The target is glutaredoxin-1 from Rhabditida: MANTAVMKLSTPVLQAGATQRQQSEAKYSMFNIKMSNVKNYVDALIASKKVVVFSKSYCPYCTKARKALASFPLKEDALEWIEINERSDCSQIQDYLLSVTGSRSVPRVFIGGEFFGGGDQTAAAKQSGLLEKKLRAVAAI

The starting binder is a nanobody: QLQLVESGGGLVQAGGSMRLSCAASRNIDDYAMGWHRQAPGKQRELVAKIYEDDIFYADSVKGRFTISRDNTKNTVYLQMNSLKVEDTAVYYCAALDVSNFKTYWGQGTQVTVSS

A model of the two together, with the target as the first chain:
């Protein structure tokens, strides 16, 4: 089946009569556009605040990270806490977080635009003094 | 919503002591509690913060001020010793809700340290 550019859209829309190849190409393009939107959202958010945490509201490891961060005198605008469990793009956010951190798990804690750790790593960093040092280095406290 | 009421402020001579209290309208177990102060013409600054076993003090008050809490009374305290004229300010109680990182503020109590 020869590939004819029946549709060339940034958001693919299939027309009646589209071939199987054209339908597969449209689905692939839609997946790439959606992942690109999630990448842009996550990267912009990570860059926007000194501490950014992706979380699910029912996760006990997220509670562990939340308590560790709450033990410091964070500046008013230093922290962005994102609950993802009710978002329509939750799975896509976790897929992107997998690609940049090595895991789909929550929490994913970013400090100074860099991945810092999950819940256990953040709690351990509080105990060792590393979390305080990192928060001071980015002027979050 | 959580309401905070400060008390214990007033006039004190330099070198003296004073204890501030902050009564919360409900349980404070899940709150990081703190005291802030604002001197005339200055920005509000953190004085002390307590959450579970973690306590922080501003460098200017370390060794002179002590924060404590009594969760059975939903109350947090600031014991201020060796007071200096520069400690003169309105002192505000603050409660950080750990579940959403929103902060609740009291209306403040005046502390005036005279030389």
């Amino acid at each position: 089946m020869a590939n004819t550019a029946v549709m060339k859209l940034s958001t693919p829309v299939l027309q009646a009569g589209a071939t199987q190849r054209q339908q597969s190409e449209a689905k692939y393009s839609m997946f790439n556009i959606k992942m690109s939107n999630v990448k842009n959202y996550v990267d912009a958010l990570i860059a926007s605040k000194k501490v950014v945490v992706f979380s699910k509201s029912y996760c006990p490891y997220c509670t562990k990270a939340r308590k560790a961060l709450a033990s410091f005198p964070l500046k008013e605008d230093a922290l962005e806490w994102i609950e993802i469990n009710e978002r329509s793009d939750c799975s896509q956010i976790q897929d992107y977080l997998l690609s940049v951190t090595g895991s789909r798990s929550v929490p994913r804690v970013f400090i100074g635009g860099e991945f810092f750790g999950g819940g256990d790593q953040t709690a351990a960093a509080k105990q060792s003094g590393l979390l305080e040092k990192k928060l001071r280095a980015v002027a979050a406290i | 919503q959580l309401q905070l009421v400060e008390s214990g402020g007033g006039l004190v001579q330099a070198g003296g002591s004073m204890r501030l209290s902050c009564a919360a309208s409900r349980n404070i177990d899940d709150y990081a509690m703190g005291w802030h102060r604002q001197a005339p013409g200055k920005q509000r600054e953190l004085v002390a913060k307590i959450y579970e076993d973690d306590i922080f003090y501003a460098d200017s008050v370390k060794g002179r001020f002590t924060i404590s809490r009594d969760n059975t009374k939903n109350t947090v305290y600031l014991q201020m010793n060796s007071l200096k004229v520069e400690d003169t300010a309105v002192y505000y109680c603050a409660a950080l809700d750990v579940s959403n990182f929103k902060t609740y503020w009291g209306q403040g109590t005046q502390v005036t340290v005279s030389s």

The site centres on a helical stretch of the target that carries Arg66, Lys67, Ala70 and Ser71. Beside it lie the target's loop residues Phe72 and Pro73, strand residues Leu79 and Trp81, and Lys126 from another helix. Both chains are numbered sequentially, without an antibody numbering scheme.

All structures here, and all verdicts on whether binding rises, falls or holds, are computed rather than measured. Each step alters the parent sequence, meaning the best design so far, and is compared with it.

## Step 1: F56M and F101R

Q: Binder Phe56 (CDR2) rests on target Pro73, and binder Phe101 (CDR3) lies against target Arg66, Ala70, Leu79 and Trp81. What do F56M and F101R do together?

A: They are predicted to weaken binding greatly, and no reliable pose emerges. Arginine probably suits this largely nonpolar patch poorly, especially beside target Arg66, though losing the ring at binder position 56 may also matter.

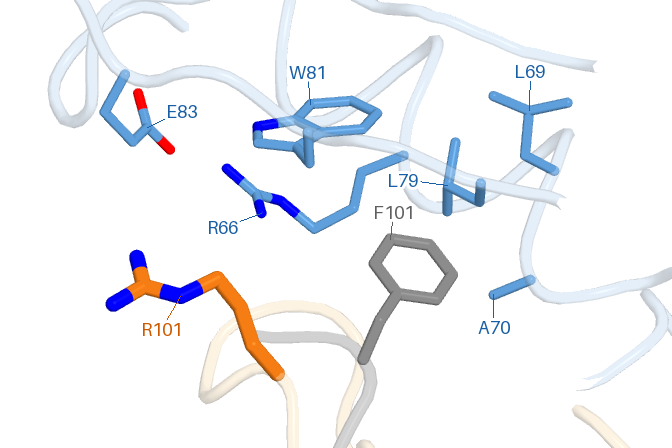
F101R overlaid on the parent pose, with the old side chain gray, the new one orange, and target residues including Arg66, Leu79 and Trp81 blue. Dashes in these pictures mark polar contacts in a single prediction; the text follows the consensus of the predictions, so the two can differ.

## Step 2: E52M and F101E

Q: Binder Glu52 (CDR2) forms a salt bridge with target Lys67, while binder Phe101 covers the patch around target Trp81. How does E52M with F101E fare?

A: Predicted affinity is far lower, and the binder cannot be placed with confidence. Glutamate might complement target Arg66, but burying its charge against Leu79 and Trp81 is probably costly. E52M also removes a charge pair, so the blame cannot be divided.

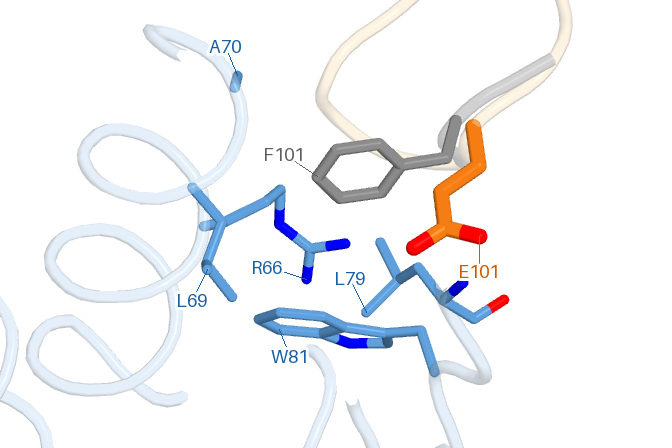
F101E overlaid on the parent pose, near target Arg66, Leu79 and Trp81.

## Step 3: Y51R and D54N

Q: In the binder's CDR2, Tyr51 lies along target Lys67, Ala70 and Ser71, and Asp54 touches target Ser71 and pairs with Lys126. What follows from Y51R and D54N?

A: The variant is predicted to bind far worse and has no dependable pose. Both substitutions make CDR2 more positive, which plausibly works against it beside the target's lysines.

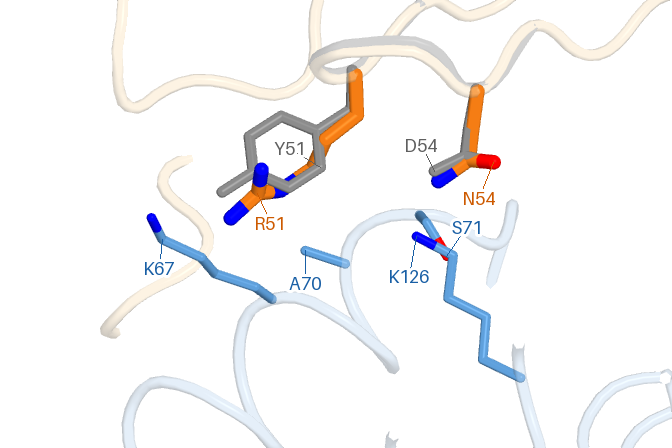
Y51R and D54N overlaid on the parent pose, with target Lys67, Ala70, Ser71 and Lys126.

## Step 4: Y51R and N100I

Q: Binder Tyr51 sits on the target helix, whereas binder Asn100 (CDR3) makes no lasting contact. What if Y51R is paired with N100I?

A: This pair is predicted to bind much more weakly, again without a settled pose. Y51R is common to this step and the previous one, making it the likelier cause, although it is not tested alone.

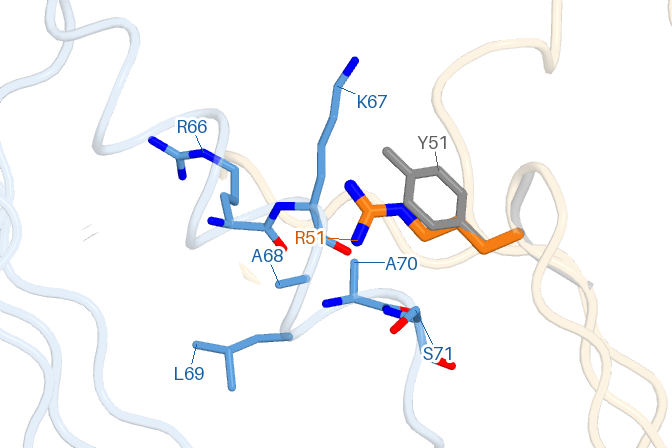
Y51R overlaid on the parent pose, beside target residues Arg66 to Ser71.

## Step 5: A32L and K49L

Q: Binder Ala32 (CDR1) grazes target Ala70. Binder Lys49 (CDR2) hydrogen-bonds to the backbone of target Ala70 and Phe72 and leans on Phe72. What is the effect of A32L with K49L?

A: Predicted affinity is much lower, and the new contacts cannot be trusted. A leucine side chain cannot donate lysine's hydrogen bonds, and extra bulk at binder position 32 may crowd the helix.

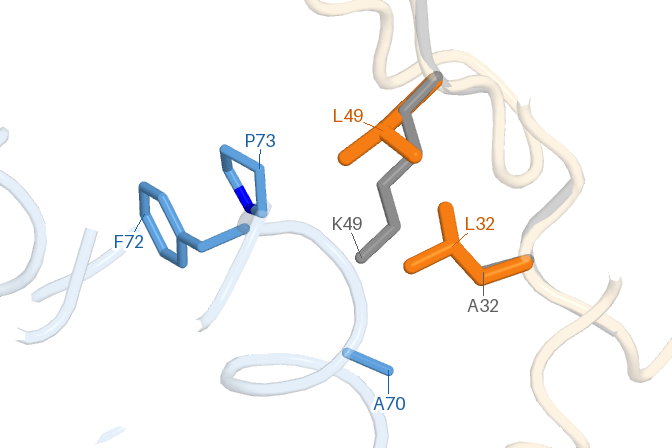
K49L and A32L overlaid on the parent pose, with target Ala70, Phe72 and Pro73.

## Step 6: Y51S and S99K

Q: Binder Tyr51 covers target Lys67, Ala70 and Ser71, and binder Ser99 (CDR3) just reaches target Arg66. How do Y51S and S99K perform?

A: They are predicted to weaken binding sharply, leaving the binder's placement uncertain. Serine likely offers too little surface to replace a ring, and the new lysine may be repelled by target Arg66.

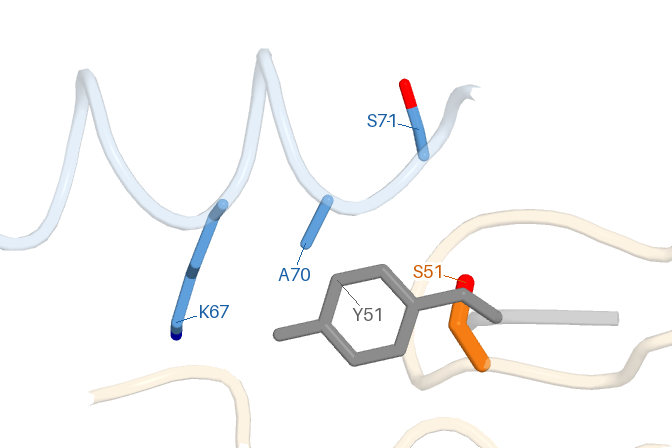
Y51S beside target Lys67, Ala70 and Ser71.

## Step 7: Y51L and V98E

Q: Binder Val98 (CDR3) contacts target Arg66 and shares target Ala70 with binder Tyr51. What happens with Y51L and V98E?

A: The design is predicted to bind far worse, and no clear pose is found. Leucine may not reproduce tyrosine's flat face, while glutamate may put a charge where the helix favors nonpolar packing.

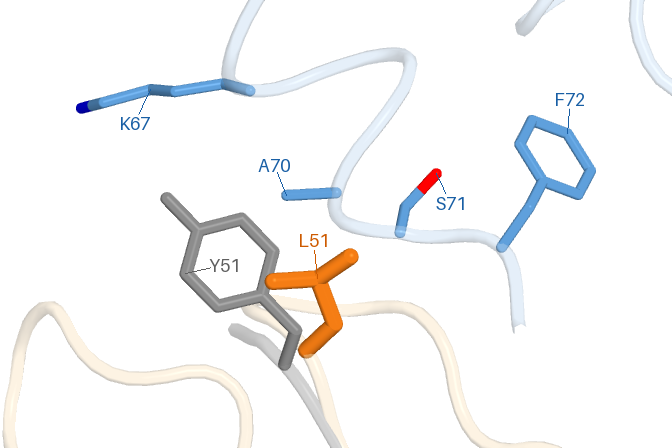
Y51L overlaid on the parent pose, with target Lys67, Ala70, Ser71 and Phe72.

## Step 8: D53E and F101M

Q: Binder Asp53 (CDR2) has no consistent partner, and binder Phe101 meets target Arg66, Ala70, Leu79 and Trp81. What do D53E and F101M bring?

A: The variant is predicted to bind much more tightly and becomes the parent sequence. Binder Glu53 still has no regular contact, and Met101 sits against target Arg66 and Trp81. Elsewhere, binder framework residue Arg44 gains a salt bridge to target Glu76, binder Asp54 hydrogen-bonds to target Ser71, and binder Leu96 meets target Ala70. The bridge from binder Glu52 to target Lys67 is lost. Flexible, nonpolar methionine may let the whole interface settle differently, but neither substitution can be credited alone.

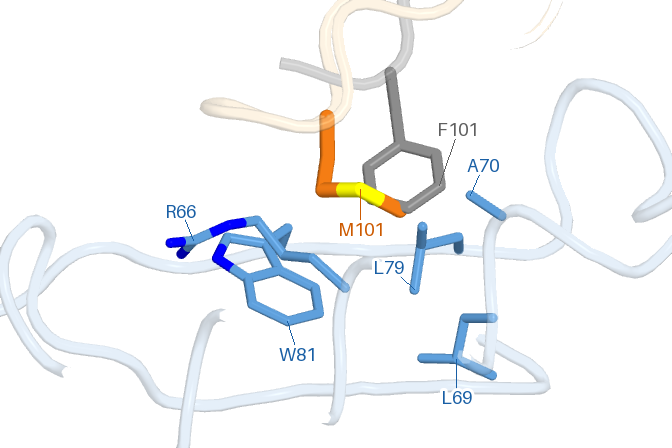
F101M among target Arg66, Leu69, Ala70, Leu79 and Trp81.

## Step 9: L96V

Q: Binder Leu96 (CDR3) now rests on target Ala70. How does L96V compare?

A: Predicted affinity is far lower, with no trustworthy pose. Valine is shorter and branches closer to the backbone, so it may fail to reach the small alanine or may reshape CDR3.

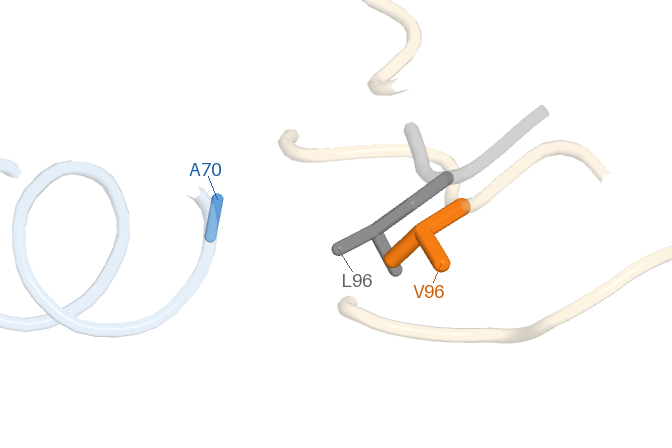
L96V next to target Ala70.

## Step 10: Y51D

Q: In this parent sequence, binder Tyr51 presses against target Lys67 and Ala70. What does Y51D do?

A: It is predicted to weaken binding greatly, and the complex is left poorly defined. Aspartate could in principle pair with target Lys67, yet that apparently cannot replace the ring. Together with the arginine, serine and leucine variants, this suggests that the position needs broad aromatic packing.

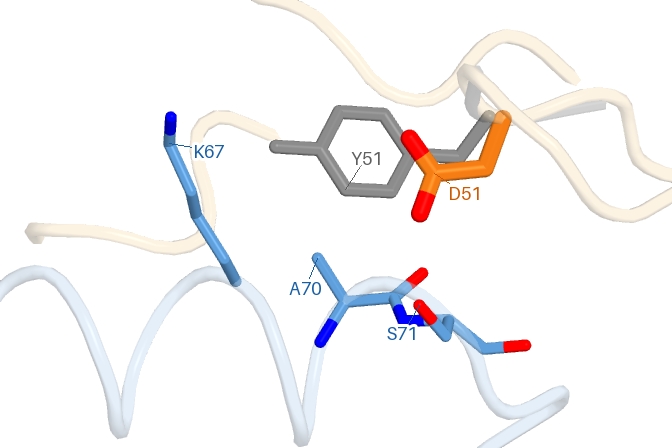
Y51D overlaid on the parent pose, with target Lys67, Ala70 and Ser71.

## Step 11: M101W

Q: Binder Met101 touches target Arg66 and Trp81. What is the result of M101W?

A: The variant is predicted to bind worse, so methionine stays. Tryptophan spreads over target Arg66, Leu69, Ala70, Leu74, Leu79 and Trp81, and binder Glu52 regains its bridge to target Lys67. However, binder Leu96 leaves target Ala70, binder Val98 leaves target Lys67, and binder Ser99 loses a backbone hydrogen bond to target Arg66. The large ring seems to win its contacts at the expense of the rest of CDR3.

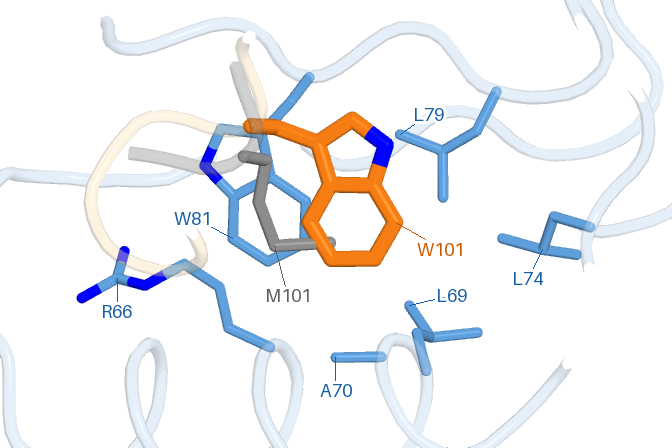
M101W among target Arg66, Leu69, Ala70, Leu74, Leu79 and Trp81.

## Step 12: K49W

Q: Binder Lys49 lies against target Phe72 and hydrogen-bonds to the target backbone at Ala70 and Phe72. How does K49W fare?

A: It is predicted to strengthen binding and is carried into the parent sequence. Binder Trp49 keeps the hydrogen bond to target Ala70, gives up the one to Phe72, and covers both Phe72 and Pro73. Binder Tyr51 regains target Ser71, while binder Ser99 loses its backbone bond to target Arg66. The likely advantage is that indole combines a hydrogen-bond donor with a wide nonpolar face, whereas the leucine of step 5 has no such donor.

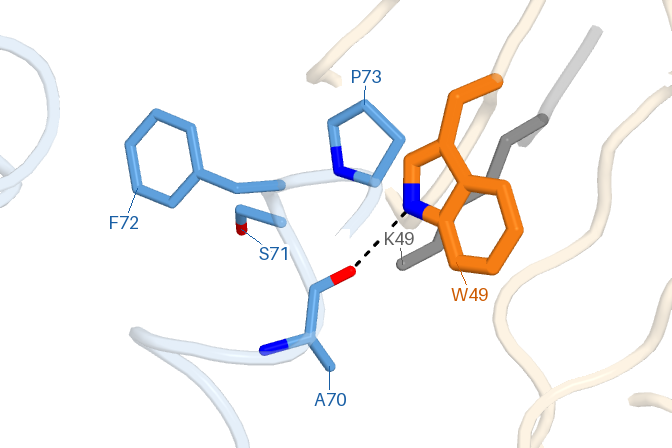
K49W beside target Ala70, Ser71, Phe72 and Pro73.

## Step 13: Y51A and F56Q

Q: Binder Tyr51 spans target Lys67, Ala70 and Ser71, and binder Phe56 now contacts target Phe72, Pro73 and Glu132. What follows from Y51A with F56Q?

A: The design is predicted to bind much more weakly. Binder Ala51 only brushes target Ala70 and Ser71. Binder Gln56 hydrogen-bonds to the backbone of target Ser71 and touches Phe72, but no longer Pro73 or Glu132. Binder Glu52 pairs with target Lys67 again, while binder Arg44 parts from target Glu76. The new polar contacts probably cannot repay the lost aromatic surface.

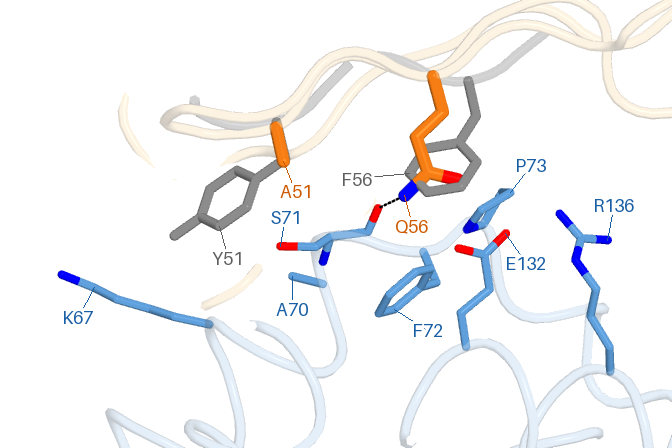
F56Q and Y51A with target residues including Ala70, Ser71, Phe72, Pro73 and Glu132.

## Step 14: D54S and M101F

Q: Binder Asp54 hydrogen-bonds to target Ser71 and forms a salt bridge with Lys126, and binder Met101 now meets target Arg66, Leu79 and Trp81. What do D54S and M101F do?

A: Predicted affinity is about unchanged, and the parent sequence is kept. Binder Ser54 touches target Ser71 and hydrogen-bonds to Lys126, and binder Phe101 adds target Ala70. Binder Glu52 and Glu53 form bridges to target Lys67 and Lys126, respectively. In exchange, binder Arg44 loses target Glu76, and binder Val98 loses its backbone bond to target Arg66 and its contact with Lys67. Gains and losses appear to cancel, which cautions against attributing step 8 to methionine alone.

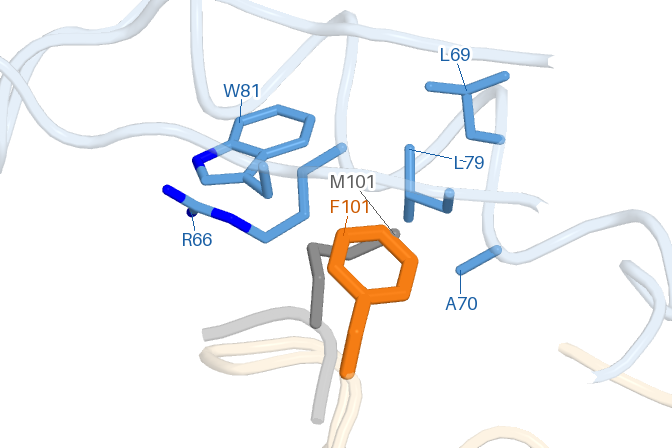
M101F among target Arg66, Leu69, Ala70, Leu79 and Trp81.

## Step 15: W49K and F56Y

Q: Binder Trp49 and Phe56 both lie on target Phe72 and Pro73, the former also bonding to target Ala70 and the latter reaching target Glu132. How does W49K with F56Y compare?

A: The pair is predicted to bind worse. Binder Lys49 recovers its original contacts but misses target Pro73, and binder Tyr56 keeps target Phe72 and Pro73 but not Glu132. Reversing step 12 could explain the decline, so tyrosine's own effect is unclear.

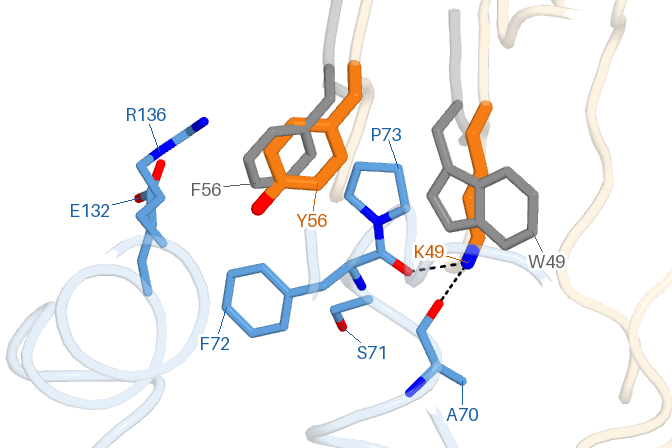
W49K and F56Y with target residues including Ala70, Phe72, Pro73 and Glu132.

## Step 16: A32V

Q: Binder Ala32 makes only glancing contact with target Ala70. What is the effect of A32V?

A: It is predicted to weaken binding greatly, and no convincing pose remains. So slight a contact does not explain the loss by itself. Since the leucine variant in step 5 also fares poorly, there may be no room here for a larger side chain.

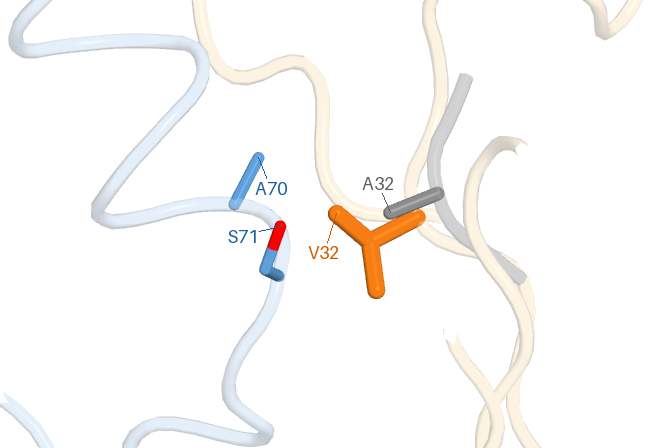
A32V overlaid on the parent pose, near target Ala70 and Ser71.

## What the target wants

The best design overall carries K49W, D53E and F101M, and is predicted to bind far better than the start, with a confidently modelled interface: QLQLVESGGGLVQAGGSMRLSCAASRNIDDYAMGWHRQAPGKQRELVAWIYEEDIFYADSVKGRFTISRDNTKNTVYLQMNSLKVEDTAVYYCAALDVSNMKTYWGQGTQVTVSS

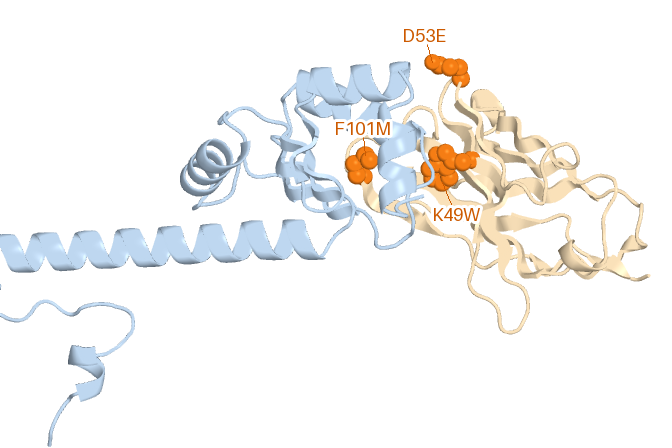
The final complex, with the target pale blue, the binder pale orange, and the side chains changed by K49W, D53E and F101M as orange spheres.

The predictions favor close, largely nonpolar packing around target Ala70, supplied by the binder's aromatic Tyr51, full-length Leu96 and Val98, with a small Ala32 alongside. Over target Phe72 and Pro73, they favor binder Trp49, which both packs and donates a hydrogen bond, accompanied by Phe56 and framework Leu46. The patch at target Leu79 and Trp81 appears to suit methionine or phenylalanine at binder position 101.

Around this core, binder Arg44 and Asp54 pair with target Glu76 and Lys126, though such salt bridges seem exchangeable. The predictions argue against removing the ring at binder position 51, shortening 96, enlarging 32 or placing tryptophan at 101. Less directly, since the evidence comes from paired substitutions, they also disfavor a charge at 98 or 101 and loss of the ring at 56.